The target is the copper chaperone PCu(A)C from Rheinheimera.

Target sequence: MRRFVRITALVAALSASLPSLAAEVGISNATVRQPLPGRSVSAGYFSIHNTSLQAVNLVAATSPWFEKVELHQHSYVDGMMRMEHVDRILVAPNQTVHLQPGGLHLMLFTPKQPLQLDQQVPIELVLENGQKISVAAVVTKIPKQ

Starting minibinder: MEELLDFLSGKPGFILRYDKDYIIFRIKKNKIYISIRKEDEDKDYTMDKNKLTEEEKKILKVIFDFFYPDLLQ

Computed backbone of the complex, before any changes:
Amino acid sequence: MRRFVRITALVAALSASLPSLAAEVGISNATVRQPLPGRSVSAGYFSIHNTSLQAVNLVAATSPWFEKVELHQHSYVDGMMRMEHVDRILVAPNQTVHLQPGGLHLMLFTPKQPLQLDQQVPIELVLENGQKISVAAVVTKIPKQ
Amino acid sequence: MEELLDFLSGKPGFILRYDKDYIIFRIKKNKIYISIRKEDEDKDYTMDKNKLTEEEKKILKVIFDFFYPDLLQ
């Protein structure tokens, strides 16, 4: 009777050894637009690639250089421009999702210091599983148009 | 502000959404139409693009700060 309990404990121990391989995510081409003079909001962009076998959700971003960072989406619905906060960005196994102008992007609110072109802004991305990814985003100029 | 207003003139309009709240913004000719929809509260504003008050400029600044960083391509 008591010897069967040892088999159960072995199975539980095997289950505890798997979480370290859950998500492998690469970030590339990270940028933050310099705010226009007198403005305190910036947009940020990057590509996120999921090399793992499981779907990954990006759920938050922070930066010590900004008061607040949010995930946003720009789209068109019946010819109207739509800008909205989103709670998550899904990246399927082996998918690359591009945060880029006119689509998904970061909104970075209230810089705590002036931003200069070519500076690298520290950004921390947070995945739904609690994993954190450090990114350096290059400050770029807002296009003239 | 004037450059963004000129750019947005001639577009059908736009929607800013944050959770369950949203703002609809449209420009037609010299009029700016803003509809704010909150869970308990709806507000509508009409402004003259060429005769903005200081309060109206403050409202537009908040809306445009949320919107414009991604607008330009």

Every structure and binding change described here is a computational prediction, not an experimental observation.

We begin with R17Q. The binder's Arg17, in its first strand, forms backbone hydrogen bonds with target Met83 and His85, packs on Glu84 and lies near Arg82. Against the starting design, R17Q wins on predicted binding by a wide margin. Glutamine keeps the backbone pairing and hydrogen-bonds to Arg82, so a repulsion between positive charges has probably become an attraction. This candidate becomes the parent, the design on which we make the next swap.

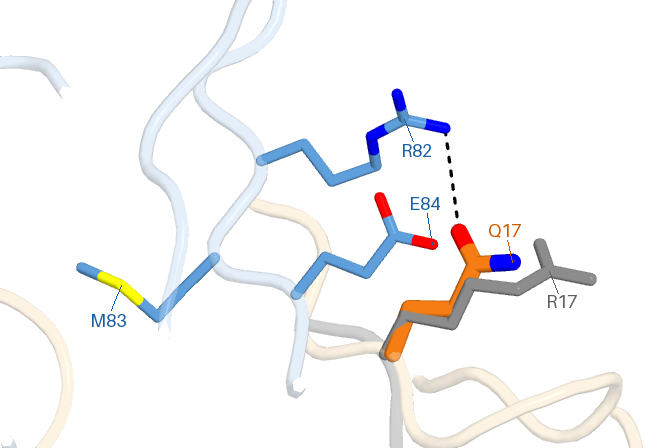
R17Q beside target Arg82, Met83 and Glu84, with the old side chain in gray, the new one in orange and target residues in blue. The close-ups each come from a single predicted structure, whose polar contacts are dashed; only those that persist from model to model count as bonds in the text.

In the same strand, F14R replaces a phenylalanine resting on target Met81. The variant is predicted to bind far worse. No reliable bound arrangement emerges, so we can only infer that a charged side chain is a poor partner for methionine. Phe14 stays.

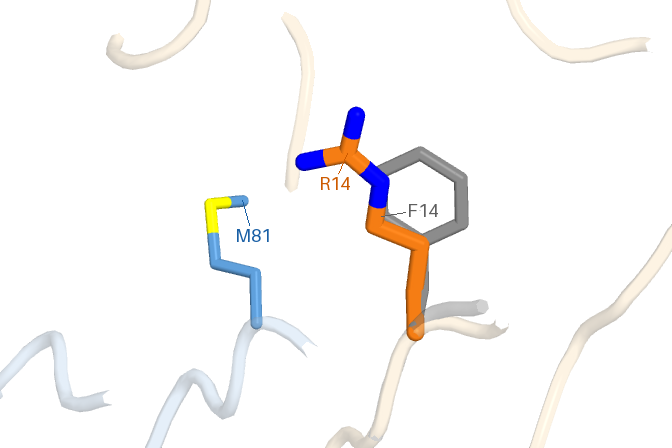
F14R and target Met81.

L72E changes the binder's tail loop, where Leu72 touches target Ile142 and Gln145 and its backbone hydrogen-bonds to Arg33. Incorporating L72E is expected to boost affinity. Glu72 hydrogen-bonds to target Tyr76 and lies against Pro101 and Gly102, while the binder's Leu71 takes over the Arg33 and Ile142 contacts. That rearrangement may matter more than the glutamate itself. We carry L72E forward.

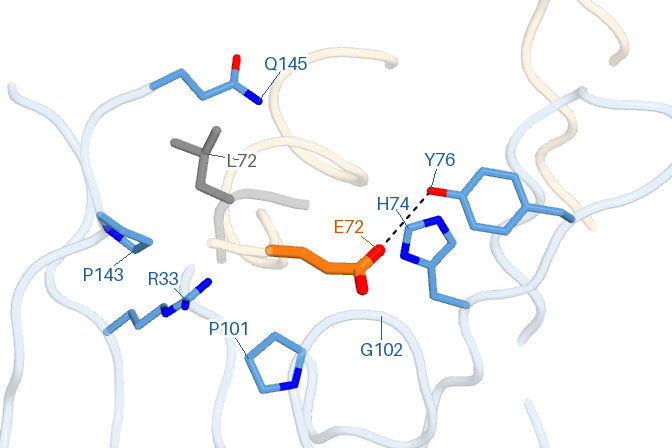
L72E with target Arg33, Tyr76, Pro101 and Gly102.

K11R alters a loop lysine that leans on target Met81. The variant is expected to bind on par with the parent. Arginine makes the same contact, and either long, positive side chain seems to serve. We keep Lys11.

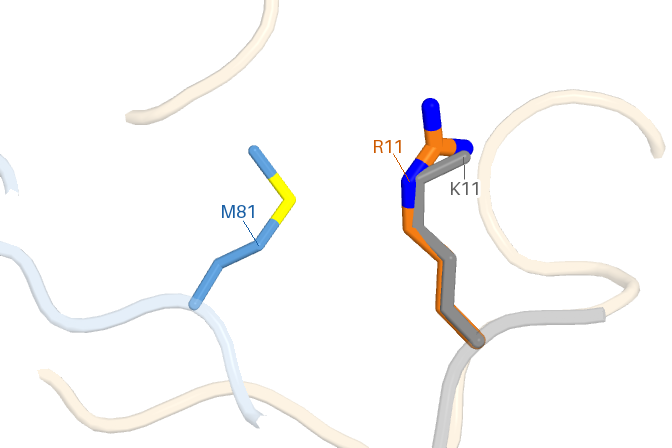
K11R next to target Met81.

F7Y adds a hydroxyl to Phe7, which sits in the binder's first helix and only grazes target Gln145. Predicted binding drops steeply. Tyrosine finds no lasting target contact, the binder shifts, and its Lys11 and Phe64 leave target Met81 and Leu36. Perhaps the hydroxyl disturbs the binder's own packing. The parent stands.

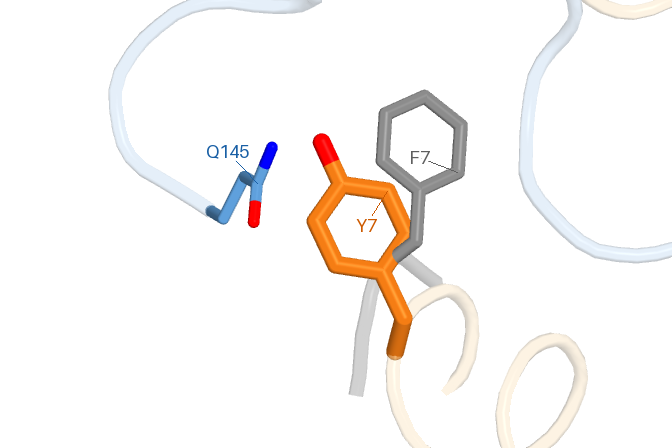
F7Y and target Gln145.

In the second helix, F64L replaces the ring lying on target Leu36. In the modelled complex, this variant binds far less favorably than the parent. The binder moves, Leu64 makes a backbone hydrogen bond to target Arg39, and the binder's Tyr68 loses target Leu36 and Ile142. Leucine may be too small to hold the helix in place, so Phe64 remains.

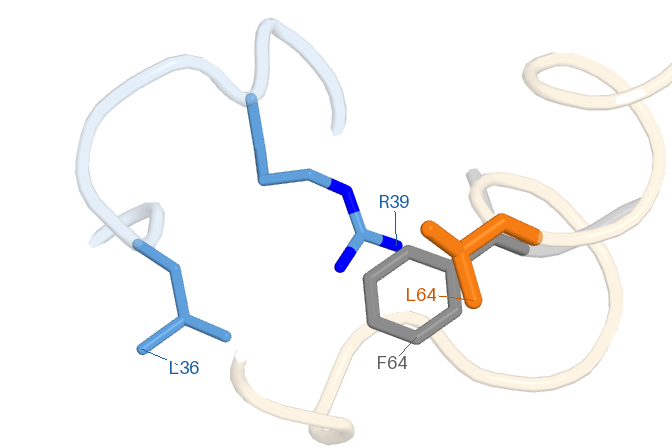
F64L with target Leu36 and Arg39.

D70I takes us back to the tail. The binder's Asp70 hydrogen-bonds to target Tyr45, His74 and the Gly102 backbone, and touches Pro101 and His105. Against the parent, D70I wins on predicted binding. Isoleucine settles against target His74, Met81, Met83 and His105, and the binder's Phe66 gains a contact with target Met107. Covering methionines apparently pays better than hydrogen bonds that require stripping water from a charge. This is our new parent.

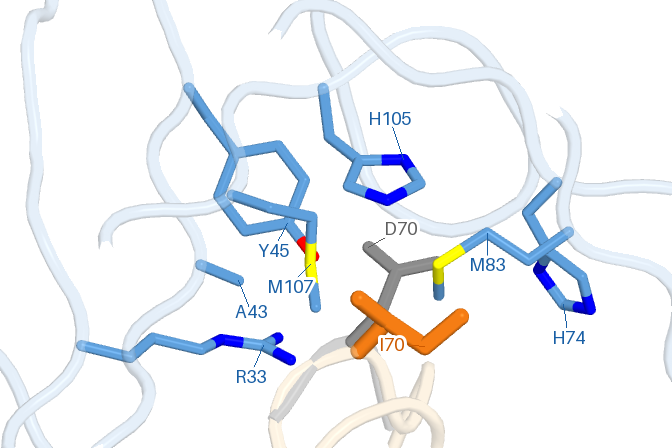
D70I among target Tyr45, His74, Met83 and His105.

F67L shrinks a second-helix residue that spans target Met81, Arg82 and Met83. The variant is predicted to bind much worse. Leucine just brushes Met81, and the binder's Phe64 also comes off target Leu36 and Arg39. This stretch seems to need the ring's breadth, and we retain it.

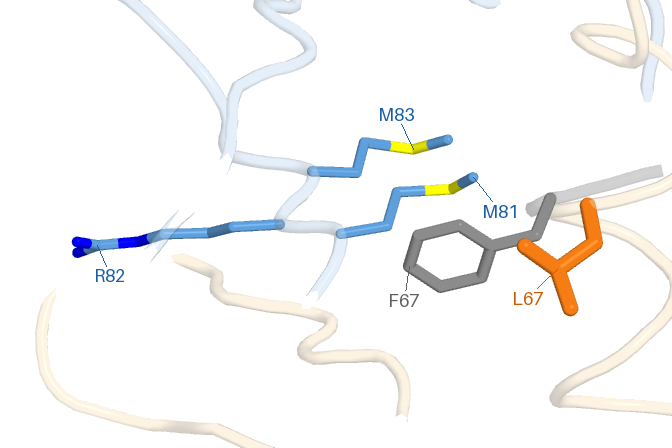
F67L facing target Met81, Arg82 and Met83.

Just past that helix, P69V replaces a proline that touches target Val41 and Ser42 and makes a backbone hydrogen bond to Arg33. Incorporating P69V is expected to reduce affinity sharply. Valine lands on target Met83 and Met107 instead, and the binder's Phe64 again loses its partners. Proline's rigidity probably sets the path of the tail, so it stays.

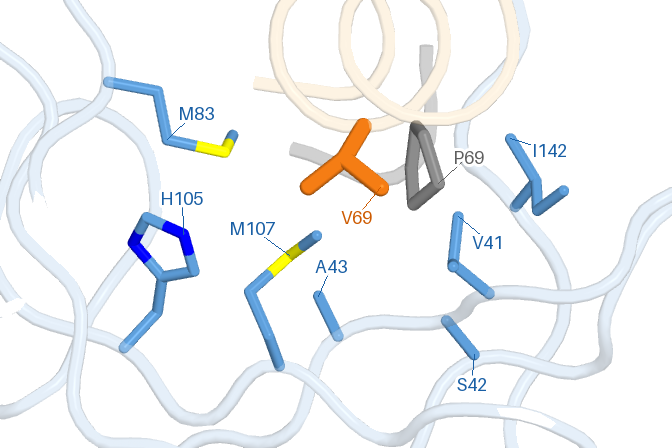
P69V with target Val41, Ser42, Met83 and Met107.

Y18E changes the first strand, where Tyr18 hydrogen-bonds to target Glu70 and packs against both it and His85. The variant is predicted to bind more weakly than the parent. The new glutamate hardly reaches His85 and makes no contact with Glu70, whose matching charge likely repels it. We keep the tyrosine.

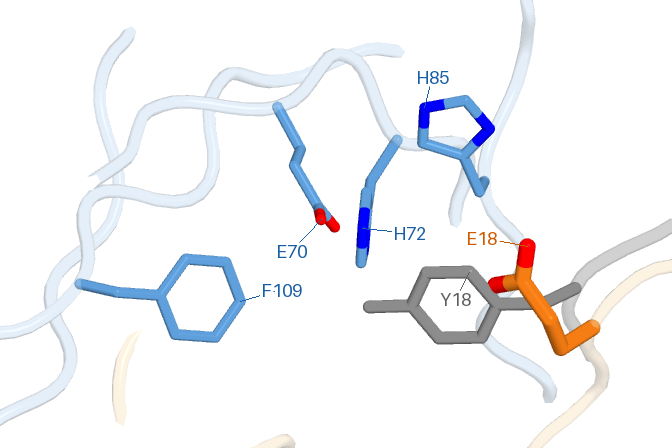
Y18E near target Glu70 and His85.

E72P removes the tail glutamate that touches target Tyr76, Pro101 and Gly102. Predicted binding moves neither up nor down. Proline only skims target Arg33, Pro101, Pro143 and Gln145, which suggests that the Tyr76 hydrogen bond is dispensable. The parent is unchanged.

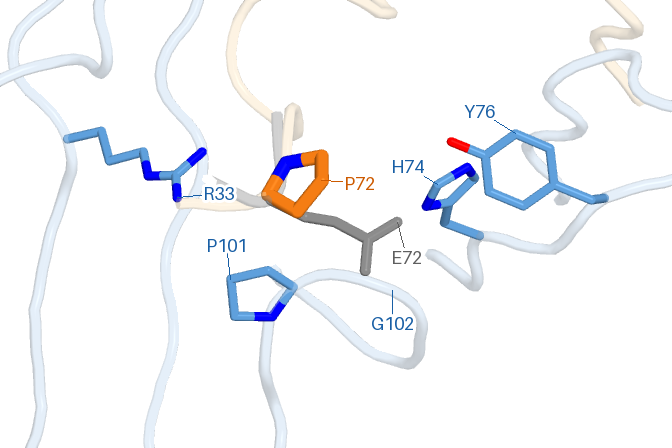
E72P with target Arg33, Tyr76, Pro101 and Gly102.

Y18R puts a positive charge in place of the tyrosine facing target Glu70 and His85. In the model, this variant binds about as favorably as the parent. Arginine forms a salt bridge with Glu70 and hydrogen-bonds to His85, but the binder's Leu16 and Ile70 lose methionine contacts. Gains and losses may cancel, and Tyr18 stays.

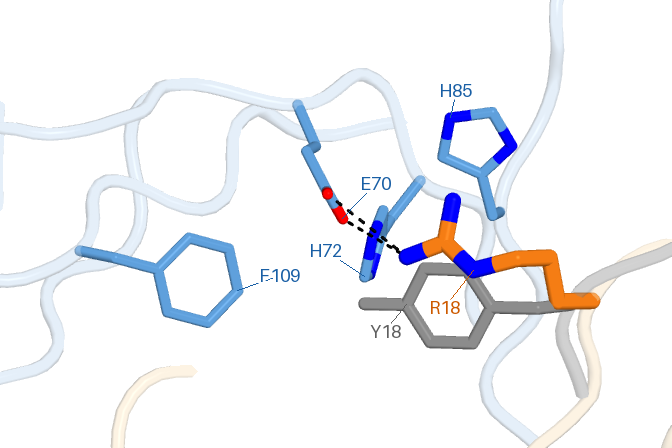
Y18R near target Glu70 and His85.

E72G strips off the side chain that hydrogen-bonds to target Tyr76. Against the parent, it ties on computed binding. Glycine makes only glancing contacts, much as proline does, so this side chain appears to contribute little. We continue with Glu72.

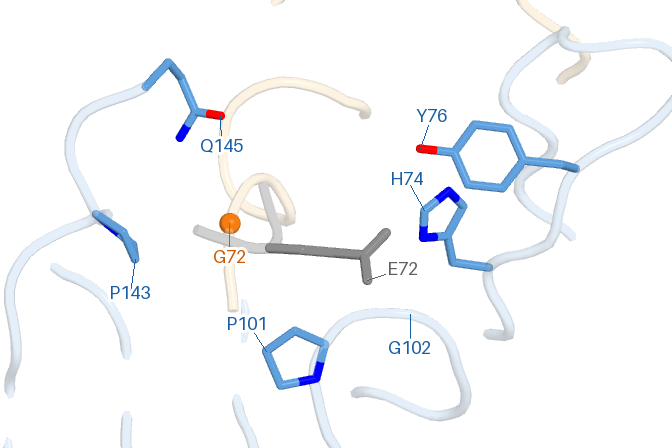
E72G with target Tyr76, Pro101 and Gly102.

G13D adds a side chain to a first-strand glycine whose backbone pairs with target Met81. The variant is predicted to bind worse. The pairing survives and aspartate touches target Met80, but the binder's Pro12 loses target Gly79 and Met80, and its Ile15 loses Val77. Aspartate probably crowds this close approach, so we keep glycine.

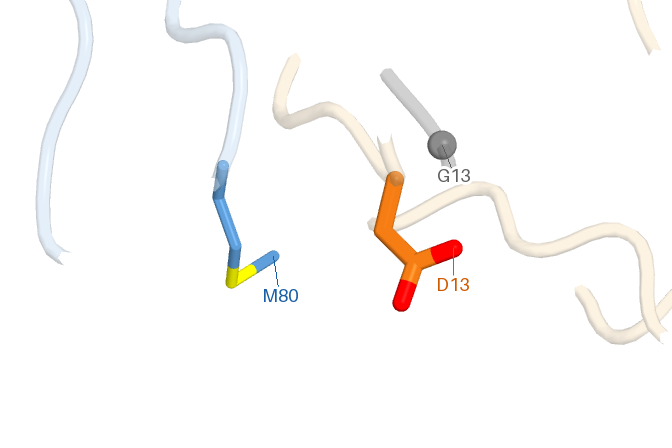
G13D against target Met80.

K61E reverses a charge in the second helix, where Lys61 lies against the positive Arg39 of the target. Incorporating K61E is not expected to alter affinity appreciably. A salt bridge with Arg39 does form, and the contacts don't explain why it brings no gain. Lys61 remains.

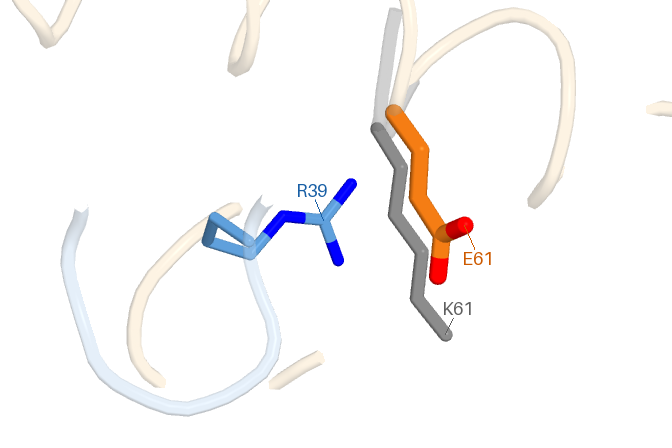
K61E and target Arg39.

F14Q offers target Met81 a neutral, polar partner in place of the phenylalanine packed on it. The variant is expected to show weaker binding than the parent. Glutamine scarcely meets target Met80 and Met81. Together with the arginine candidate, this suggests a need for hydrophobic cover, and Phe14 stays.

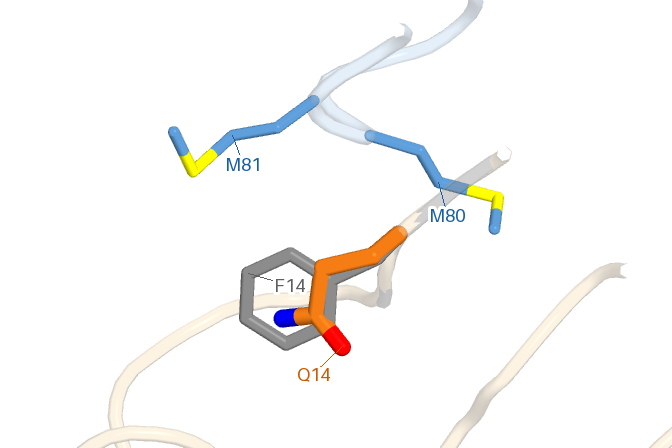
F14Q with target Met80 and Met81.

I15L reshapes a strand residue that touches target Val77, Met80 and Arg82 and pairs through its backbone with Met81 and Met83. Predicted binding holds level. Leucine keeps the pairing and the Arg82 contact, which may matter more than the exact shape of the side chain. We stay with Ile15.

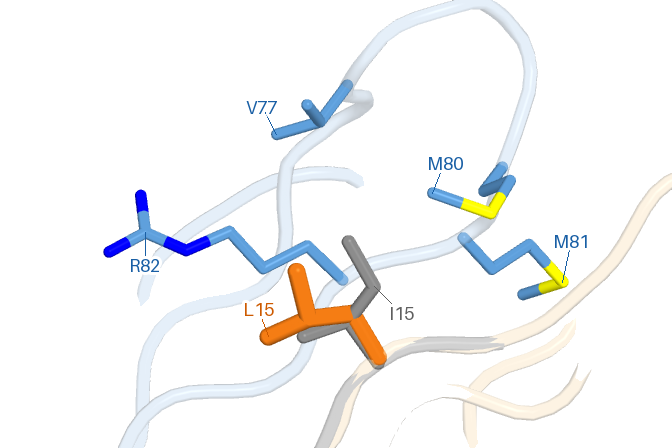
I15L among target Val77, Met80, Met81 and Arg82.

Next door, L16F enlarges the leucine resting on target Met83. In the modelled complex, it binds about as favorably as the parent. The ring makes only faint contact with Met83, and the binder's Tyr18 lets go of target Glu70. Extra bulk seems to buy nothing, so Leu16 remains.

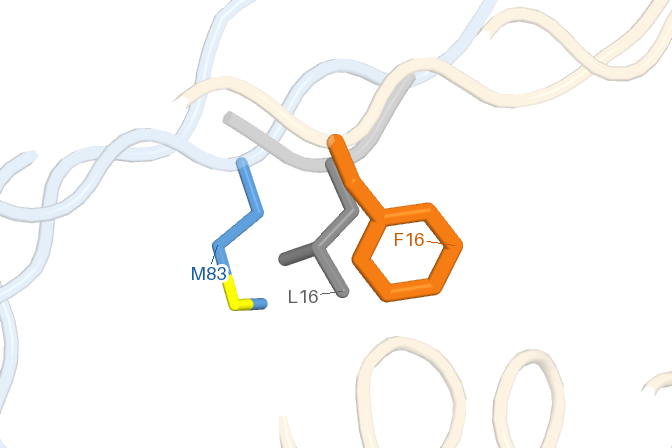
L16F beside target Met83.

E72D shortens the tail glutamate that reaches target Tyr76, Pro101 and Gly102. Against the parent, it ties on predicted binding. Aspartate keeps Pro101, loses Tyr76 and makes a backbone hydrogen bond to target Gln145. The tail seems able to settle in several comparable ways, and we keep Glu72.

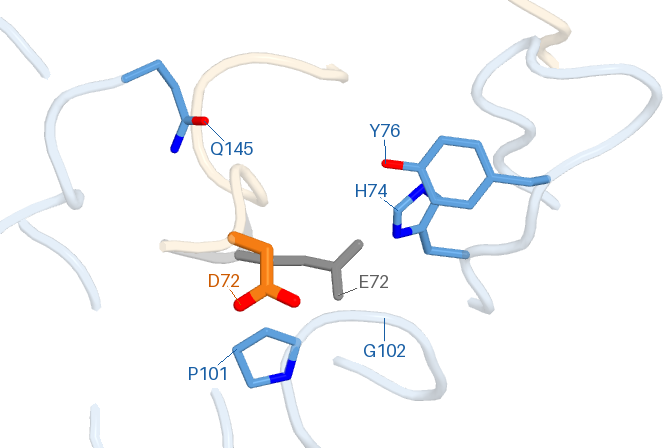
E72D with target Tyr76, Pro101, Gly102 and Gln145.

The best design overall is therefore R17Q+L72E+D70I, with a confidently modelled interface and far better predicted binding than the start.

Final sequence: MEELLDFLSGKPGFILQYDKDYIIFRIKKNKIYISIRKEDEDKDYTMDKNKLTEEEKKILKVIFDFFYPILEQ

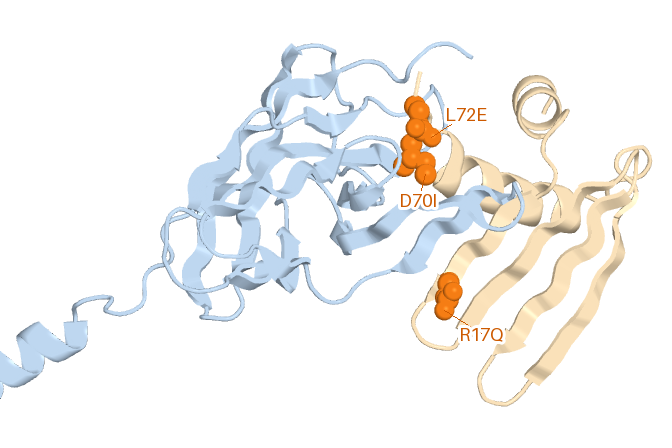
The final complex, with the target in pale blue, the binder in pale orange and the side chains changed by R17Q+L72E+D70I as orange spheres.

So what does this target want? The predictions favor a binder strand that pairs, backbone to backbone, with target Met81, Met83 and His85. Along that binder strand, they favor glycine at 13, a hydrophobic ring at 14, isoleucine or leucine at 15, and a neutral hydrogen-bonding residue at 17, opposite target Arg82. At 18, tyrosine or arginine suits target Glu70.

From the binder's second helix and tail, the predictions favor hydrophobic coverage: Phe64 on target Leu36, Phe67 across target Met81 to Met83, and Ile70 among the target's methionines and histidines, with Pro69 likely steering the chain. Binder positions 11, 16, 61 and 72 tolerate the alternatives tried, although at 72 the original leucine fares worse than glutamate.

The predictions argue against placing like charges opposite target Arg82 or Glu70, putting polar side chains at binder positions 13 and 14, shrinking the rings at 64 and 67, or trading Pro69 for valine. They also favor leaving the binder's Phe7 alone, even though it has almost no contact with the target.